# Mutating a minibinder against an HPt domain-containing protein

The target is an HPt domain-containing protein from Mongoliitalea.

Target sequence: MPINLNIIDVLAEGDIEFKNELVTALYNSLNEFKERYILGAREHDMAAIQEIRHKVKPSLSLFEMHELTRIVYEGKAILEENGFSPEFRDHLILFRQQVDQAIAYIKPLVEA

Starting binder: VSVEAIYELAILLINFNNSPNTEKYFRFLFRLAEEEVEETGDEEDEEILERFGRLYRDYLAAQ

Predicted starting complex, target first:
């Protein structure tokens, strides 16, 4: 399970509209994360990657996205040590796979 | 539910959901955090609530 949504269910307490707002916000955050991270990598813009990583980090922890979190921190270390290197390109493959799994998991909940 | 989790959900709404209902749900979450802090009296939770209040003021100023 790439995303644990239990905190939303507990807090919304059956308020479907509120739940939909929170789920939509998470979906938007993952899409923005993917877009800005990949764009930053393509443009070799370390600051852009750092900014979007920082912006989504509370959500990674809150929703227990452990695999995406691990990959993101590994990418941070690779980028700091080696820059935009072949190792970072390999990381981007894993990042895209993990963020796409999270988006695919939540997308039906937004559309429902 | 912890004050920190409530605060992080408010951050999520503000940063990634720009709907007509965002302010309404932000205010709901803030009241919920206030009730939790009042119930526990926890000093760390009071500090989080102060940051939460600043986040709300910044949100309103940006509108």
């Amino acid at each position: 399970m790439p995303i644990n949504l239990n905190i939303i269910d507990v807090l919304a307490e059956g308020d479907i509209e509120f739940k939909n707002e929170l789920v939509t916000a998470l979906y938007n955050s993952l899409n923005e994360f993917k877009e800005r991270y990949i764009l930053g990598a393509r443009e070799h813009d370390m600051a852009a990657i750092q900014e979007i990583r920082h912006k989504v980090k509370p959500s990674l922890s809150l929703f227990e996205m452990h695999e995406l979190t691990r990959i993101v921190y590994e990418g941070k270390a690779i980028l700091e040590e080696n820059g935009f290197s072949p190792e970072f390109r390999d990381h981007l493959i894993l990042f895209r796979q993990q963020v796409d799994q999270a988006i695919a998991y939540i997308k039906p909940l937004v559309e429902a | 539910v912890s004050v920190e989790a409530i605060y992080e959900l408010a951050i999520l709404l503000i940063n990634f959901n720009n709907s007509p209902n965002t302010e309404k749900y932000f205010r709901f979450l803030f009241r919920l955090a206030e009730e939790e802090v009042e119930e526990t009296g926890d000093e760390e939770d009071e500090e989080i609530l102060e940051r939460f209040g600043r986040l709300y003021r910044d949100y309103l100023a940006a509108q």

All structures here are modelled, and every effect on binding is calculated from them rather than measured.

## 1. A5Q+F28K

Problem: In the binder's first helix, Ala5 grazes target Ile7 and Leu62; in its second, Phe28 rests on target Phe18. What does A5Q+F28K do?

Solution: Predicted affinity rises, and this variant becomes the working design. Gln5 sits more firmly against Ile7 and Leu62, while Lys28 keeps Phe18 and forms a salt bridge with target Asp15. Binder Lys24 and Tyr25 also engage target Glu17. Fuller packing and complementary charge may both contribute.

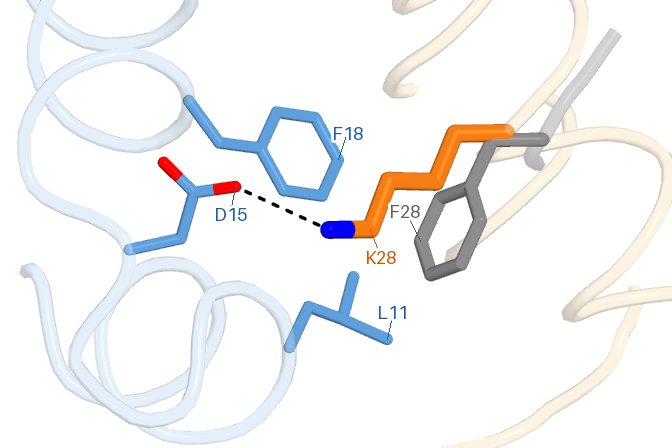
F28K beside target Leu11, Asp15 and Phe18, with the old side chain gray, the new orange and the target's residues blue. These views use one predicted model apiece and draw its polar contacts as dashes; the discussion ignores those that don't recur across predictions.

## 2. K28R+L29Q

Problem: Binder Lys28 pairs with target Asp15 and, like neighboring Leu29, contacts target Phe18. How does K28R+L29Q fare?

Solution: The calculation disfavors it. Arg28 adds a salt bridge to target Glu13 and hydrogen bonds to the target backbone, but Gln29 only skims Phe18. Lost hydrophobic packing may outweigh the polar gains.

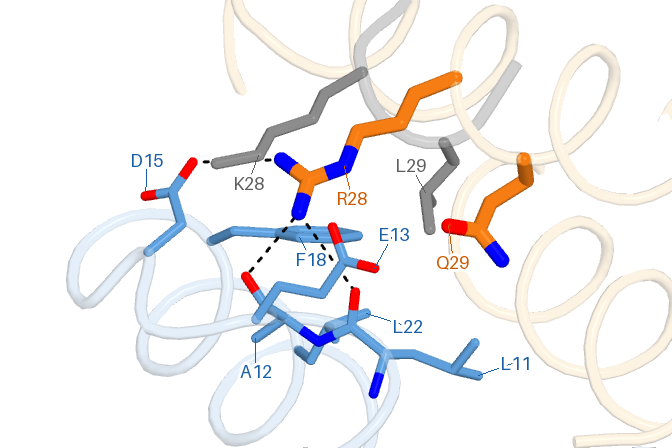
K28R+L29Q near target Glu13, Asp15 and Phe18.

## 3. L9Y+F16H

Problem: Binder Leu9 nestles among target Ile7, Leu11, Leu62 and Phe63. Farther along the first helix, Phe16 spans target Ala25, Asn28, Ser29, Glu32 and Lys55. What follows from L9Y+F16H?

Solution: Computed binding goes down. Tyr9 hydrogen-bonds to the backbone of target Leu22, but His16 loses Lys55. Tyrosine may fit the hydrophobic patch awkwardly, or histidine may cover too little surface.

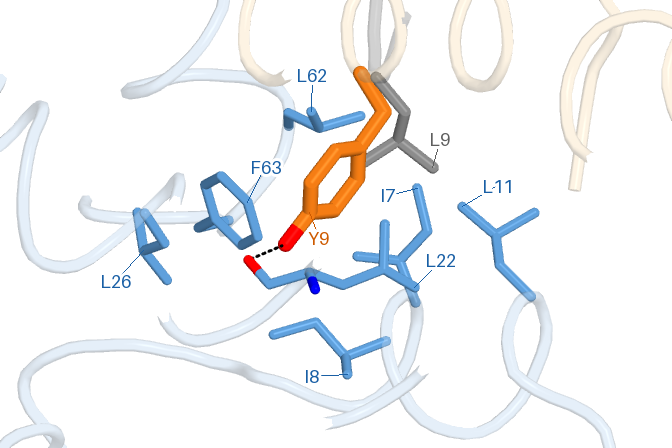
L9Y among target Ile7, Leu11, Leu22, Leu62 and Phe63.

## 4. L9A+L12I

Problem: Binder Leu9 occupies that hydrophobic patch, and binder Leu12 meets target Ala25, Leu26 and Phe63. What happens with L9A+L12I?

Solution: Predicted affinity hardly moves, so the working design stays. Ala9 makes only glancing contacts, while Ile12 trades Leu26 and Phe63 for target Pro58, Ser59 and Leu62. Gains elsewhere, including a hydrogen bond from binder Glu8 to target Ser61, may compensate.

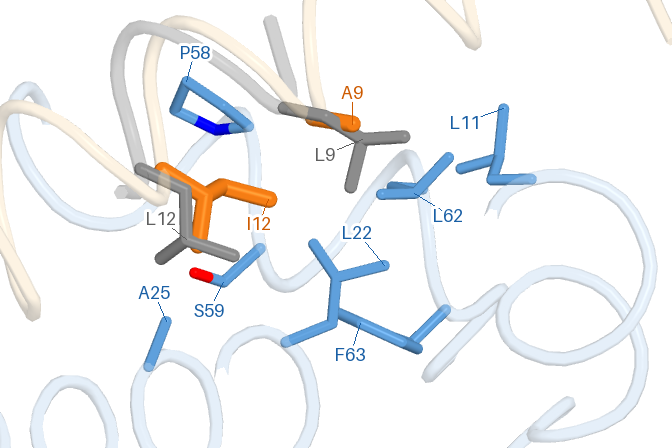
L9A+L12I with target Leu11, Ala25, Pro58 and Leu62.

## 5. V1I+L29V

Problem: The binder's terminal Val1 touches target Ile7, Val10 and Leu11, and its Leu29 touches target Phe18. Does V1I+L29V matter?

Solution: Predicted affinity falls sharply. Ile1 loses Val10, Val29 keeps Phe18, and binder Leu13 and Asn17 lose contacts around target Glu21. These modest changes do not readily explain so large a drop.

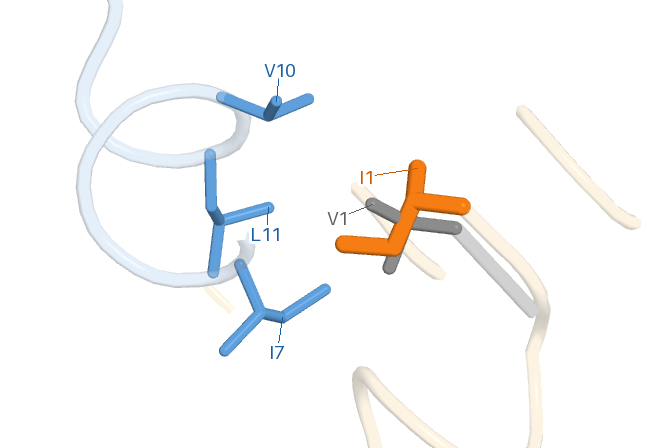
V1I beside target Ile7, Val10 and Leu11.

## 6. L9Y+L12Q

Problem: Binder Leu9 and Leu12 share target Phe63, and Leu12 also reaches target Leu26. How does L9Y+L12Q compare?

Solution: It is strongly disfavored by the calculation. Tyr9 again bonds to the target backbone but loses target Ile7, and Gln12 loses Leu26. Polar groups probably suit this oily surface poorly.

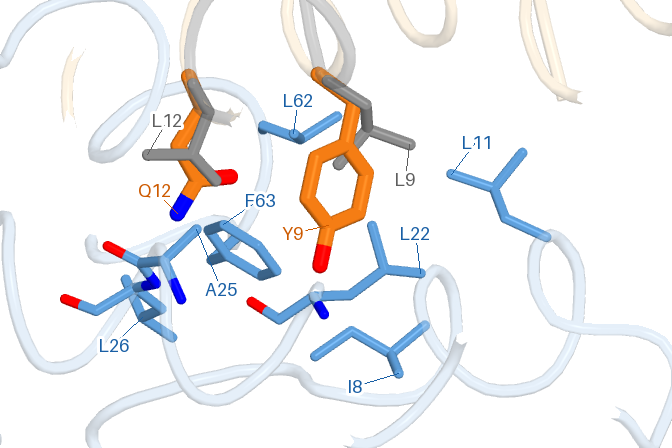
L9Y+L12Q among target Leu22, Leu26 and Phe63.

## 7. L9E+K24S

Problem: Binder Leu9 lies in the hydrophobic patch, while binder Lys24 pairs with target Glu17. What is the effect of L9E+K24S?

Solution: Computed binding goes down steeply. Glu9 loses target Ile7, Leu62 and Phe63, and Ser24 has no lasting partner. Placing a charge among hydrophobic residues and removing a salt bridge could each be costly.

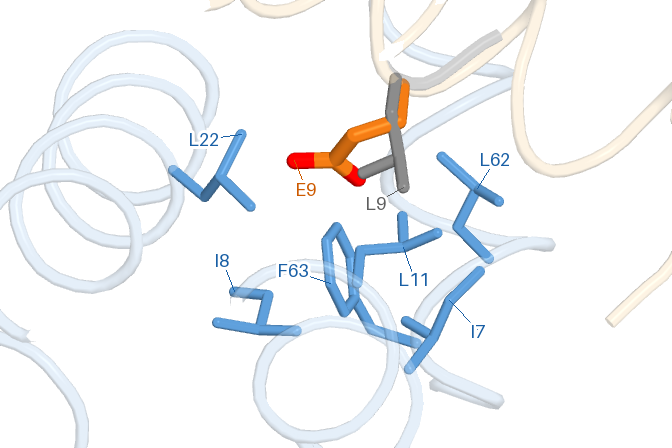
L9E with target Leu11, Leu22, Leu62 and Phe63.

## 8. V1W+Q5V

Problem: Binder Val1 contacts target Ile7, Val10 and Leu11; binder Gln5 contacts target Ile7 and Leu62. What does V1W+Q5V bring?

Solution: Predicted affinity decreases. Both positions keep their partners, although binder Leu9 loses Ile7. The contacts offer no clear explanation.

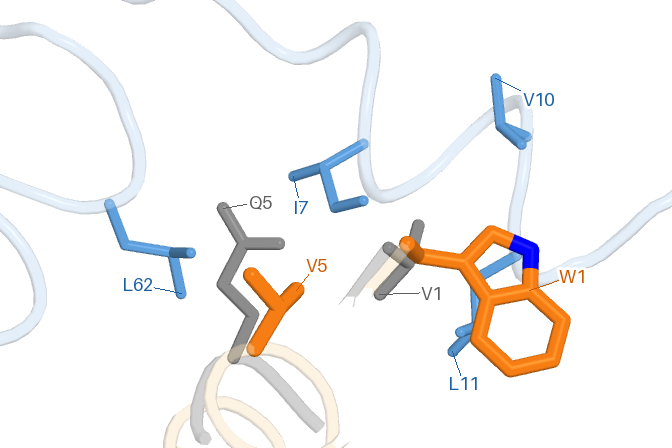
V1W+Q5V against target Ile7, Val10, Leu11 and Leu62.

## 9. I11Q+Y25N

Problem: Binder Ile11 has no consistent target contact, while binder Tyr25 hydrogen-bonds to target Glu17 and leans on target Phe18 and Glu21. How does I11Q+Y25N fare?

Solution: Predicted affinity increases, making this the working design. Gln11 remains without a partner. Asn25 keeps Phe18 and hydrogen-bonds to both glutamates, and binder Thr22 now bonds to Glu21. The smaller residue may let this polar network form, though neither mutation is tested alone.

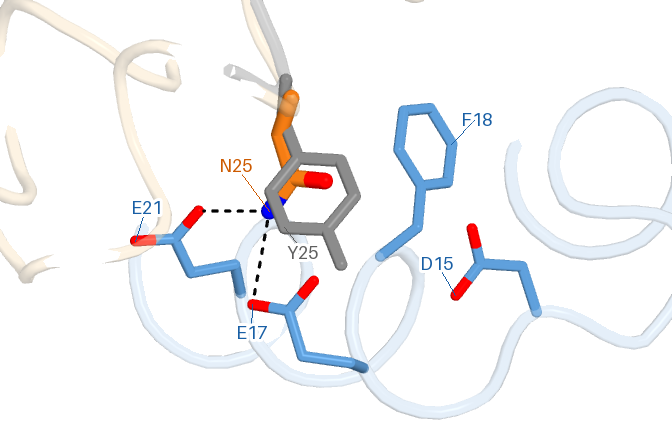
Y25N near target Glu17, Phe18 and Glu21.

## 10. Q5R+S19Y

Problem: Binder Gln5 lies against target Ile7 and Leu62, and Ser19, in a binder loop, hydrogen-bonds to target Glu21. What results from Q5R+S19Y?

Solution: The calculation heavily disfavors this variant. Arg5 adds a bond to the Leu62 backbone, while Tyr19 exchanges its hydrogen bond for packing against target Glu21 and Thr24. Disturbing the polar network may be responsible.

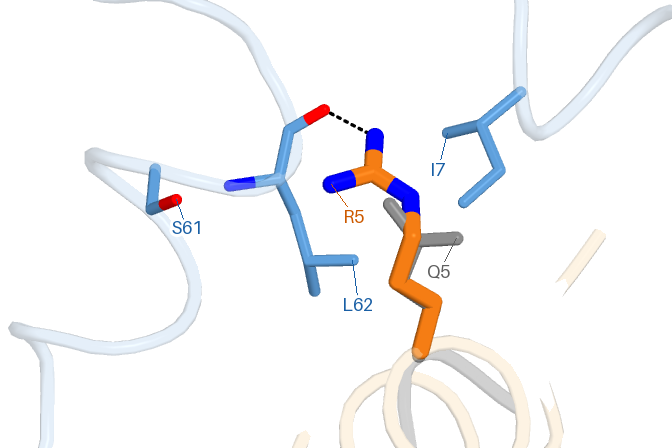
Q5R beside target Ile7, Ser61 and Leu62.

## 11. I6L+L12I

Problem: Binder Ile6 brushes target Leu11, and binder Leu12 meets target Ala25, Leu26 and Phe63. What does I6L+L12I do?

Solution: Predicted affinity falls. Leu6 settles onto Leu11, but Ile12 leaves Leu26 and Phe63 for target Pro58 and Ser59. Binder Leu9, Leu13 and Leu32 also lose hydrophobic contacts, suggesting a poorer overall fit.

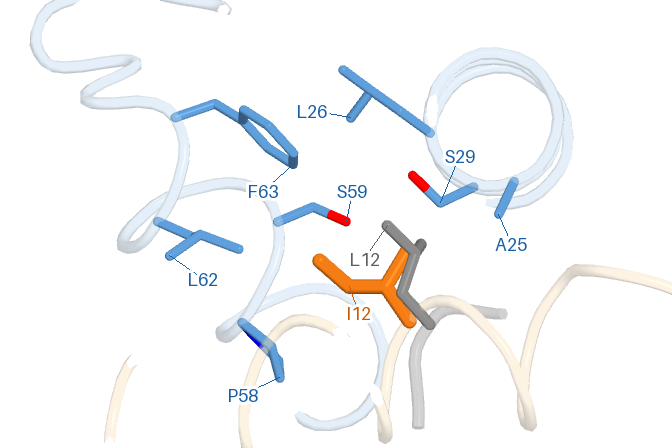
L12I among target Leu26, Pro58, Ser59 and Phe63.

## 12. L12I+N21G

Problem: Binder Leu12 reaches target Leu26 and Phe63; Asn21, early in the binder's second helix, hydrogen-bonds to target Glu17. How does L12I+N21G compare?

Solution: Computed binding goes down. Ile12 shifts as before, and Gly21, lacking a side chain, gives up the hydrogen bond. Either change could account for the decline.

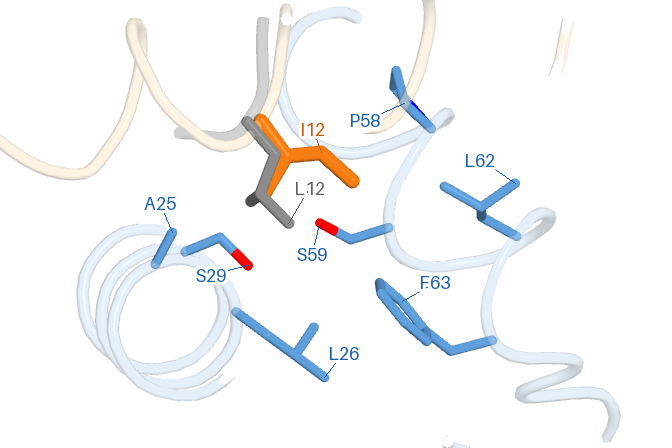
L12I with target Ala25, Leu26, Pro58 and Phe63.

## 13. L12I+L32M

Problem: Binder Leu12 contacts target Ala25, Leu26 and Phe63, while binder Leu32 covers target Leu11. What about L12I+L32M?

Solution: It is disfavored by the calculation. Met32 keeps Leu11, and Ile12 retains Phe63 but again misses Leu26. Isoleucine's branch near the backbone may fit less well, although the level result of variant 4 suggests that any cost depends on its neighbors.

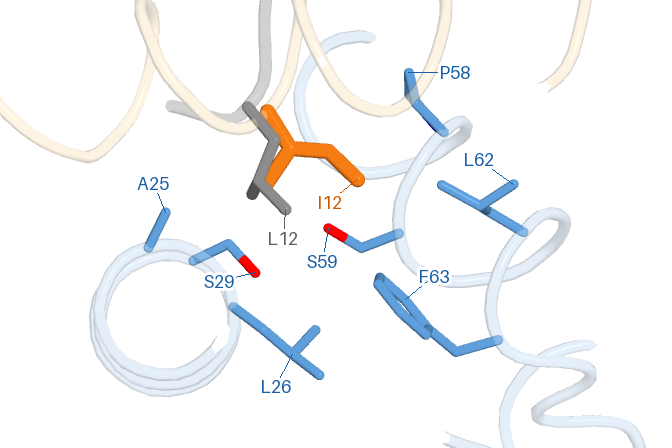
L12I near target Leu26, Ser59 and Phe63.

## 14. L12D+F16V

Problem: Binder Leu12 touches target Leu26 and Phe63, and binder Phe16 stretches from target Ala25 to Lys55. What follows from L12D+F16V?

Solution: Predicted affinity decreases greatly. Asp12 swaps its packing for a hydrogen bond to target Ser59, and Val16 holds only target Ala25 and Asn28. Lost nonpolar coverage is the likely cause.

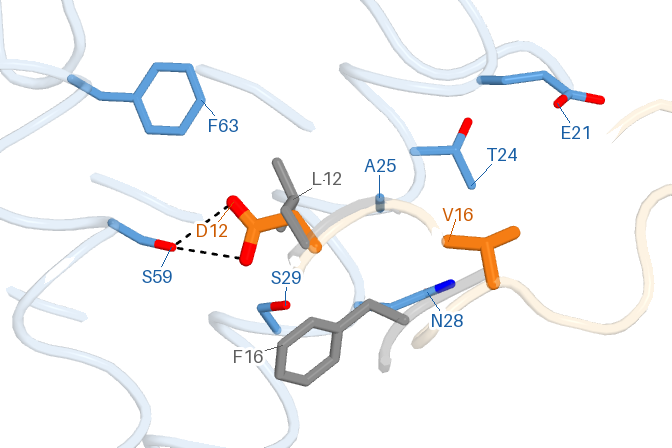
L12D+F16V near target Ala25, Asn28 and Ser59, with the old binder overlaid on the new pose.

## 15. I6L+F16L

Problem: Binder Ile6 skims target Leu11, while binder Phe16 has partners including target Ser29, Glu32 and Lys55. How does I6L+F16L fare?

Solution: Computed binding goes down. Leu6 meets Leu11 more fully, but Leu16 loses those partners while gaining target Thr24. Leucine probably cannot match the ring's broad reach.

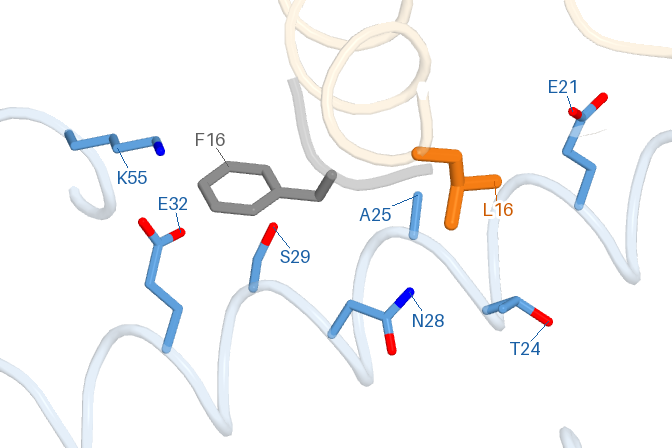
F16L with target Thr24, Ser29, Glu32 and Lys55.

## 16. E8K+N17V

Problem: Binder Glu8 rests on target Pro58; the binder's loop residue Asn17 bonds to target Glu21 and touches target Ala25. What does E8K+N17V change?

Solution: Predicted affinity stays about level, and the variant is not kept. Lys8 adds target Leu62 and a hydrogen bond to target Ser61, while Val17 replaces its hydrogen bond with packing. Gains and losses may cancel.

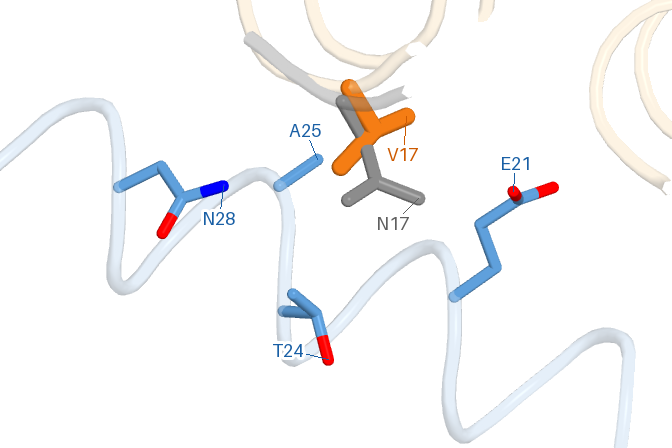
N17V beside target Glu21, Thr24 and Ala25.

## 17. L13H+N15M

Problem: Binder Leu13 lies against target Glu21 and Leu22, and binder Asn15 against target Lys55. What happens with L13H+N15M?

Solution: Computed binding is essentially unchanged, so the working design stands. His13 and Met15 keep the same partners, suggesting some tolerance here, though nearby polar contacts rearrange.

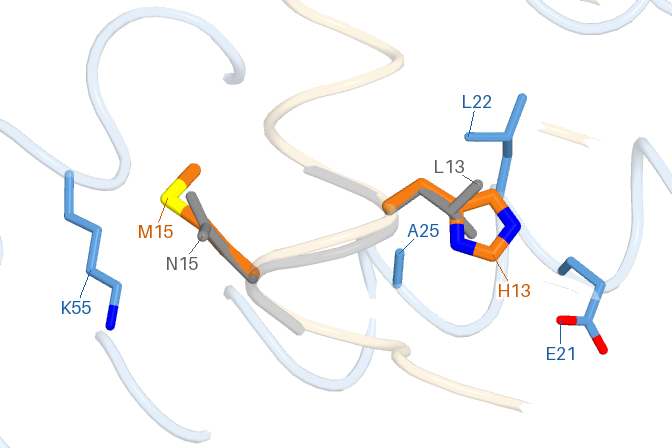
L13H+N15M near target Glu21, Leu22 and Lys55.

## What the target wants

The best design is variant 9, which carries A5Q+I11Q+Y25N+F28K and has far higher predicted affinity than the starting binder.

Final binder: VSVEQIYELAQLLINFNNSPNTEKNFRKLFRLAEEEVEETGDEEDEEILERFGRLYRDYLAAQ

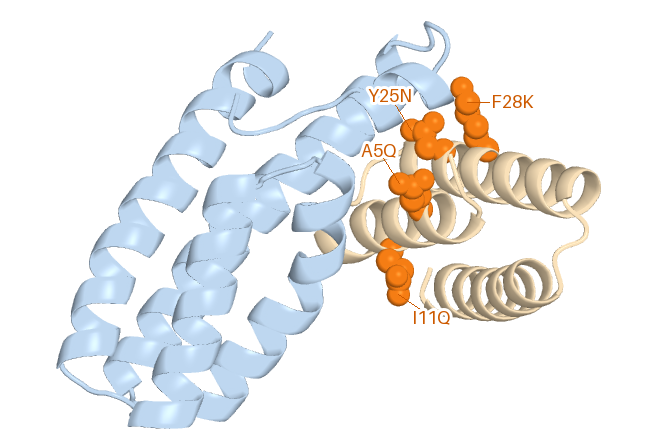
The final complex, with the target pale blue, the binder pale orange and the mutated side chains as orange spheres.

Because the mutations come in pairs, preferences at single positions are inferences. The predictions favor a hydrophobic face on the binder's first helix: Leu9 against target Ile7, Leu62 and Phe63, Leu12 reaching target Leu26, and a broad Phe16 ring spanning target Ala25 to Lys55. Binder Val1 and Gln5 border this face.

On the second helix, they favor Lys24 and Lys28 opposite target Glu17 and Asp15, with Leu29 on target Phe18. Compact polar side chains at binder positions 19, 21, 22 and 25 supply hydrogen bonds to target Glu17 and Glu21.

Binder positions 8, 13, 15 and 17 appear more forgiving. The calculations argue against tyrosine or glutamate at position 9, polar residues and usually isoleucine at 12, smaller side chains at 16, a bulky ring at 19, and glutamine or valine at 29.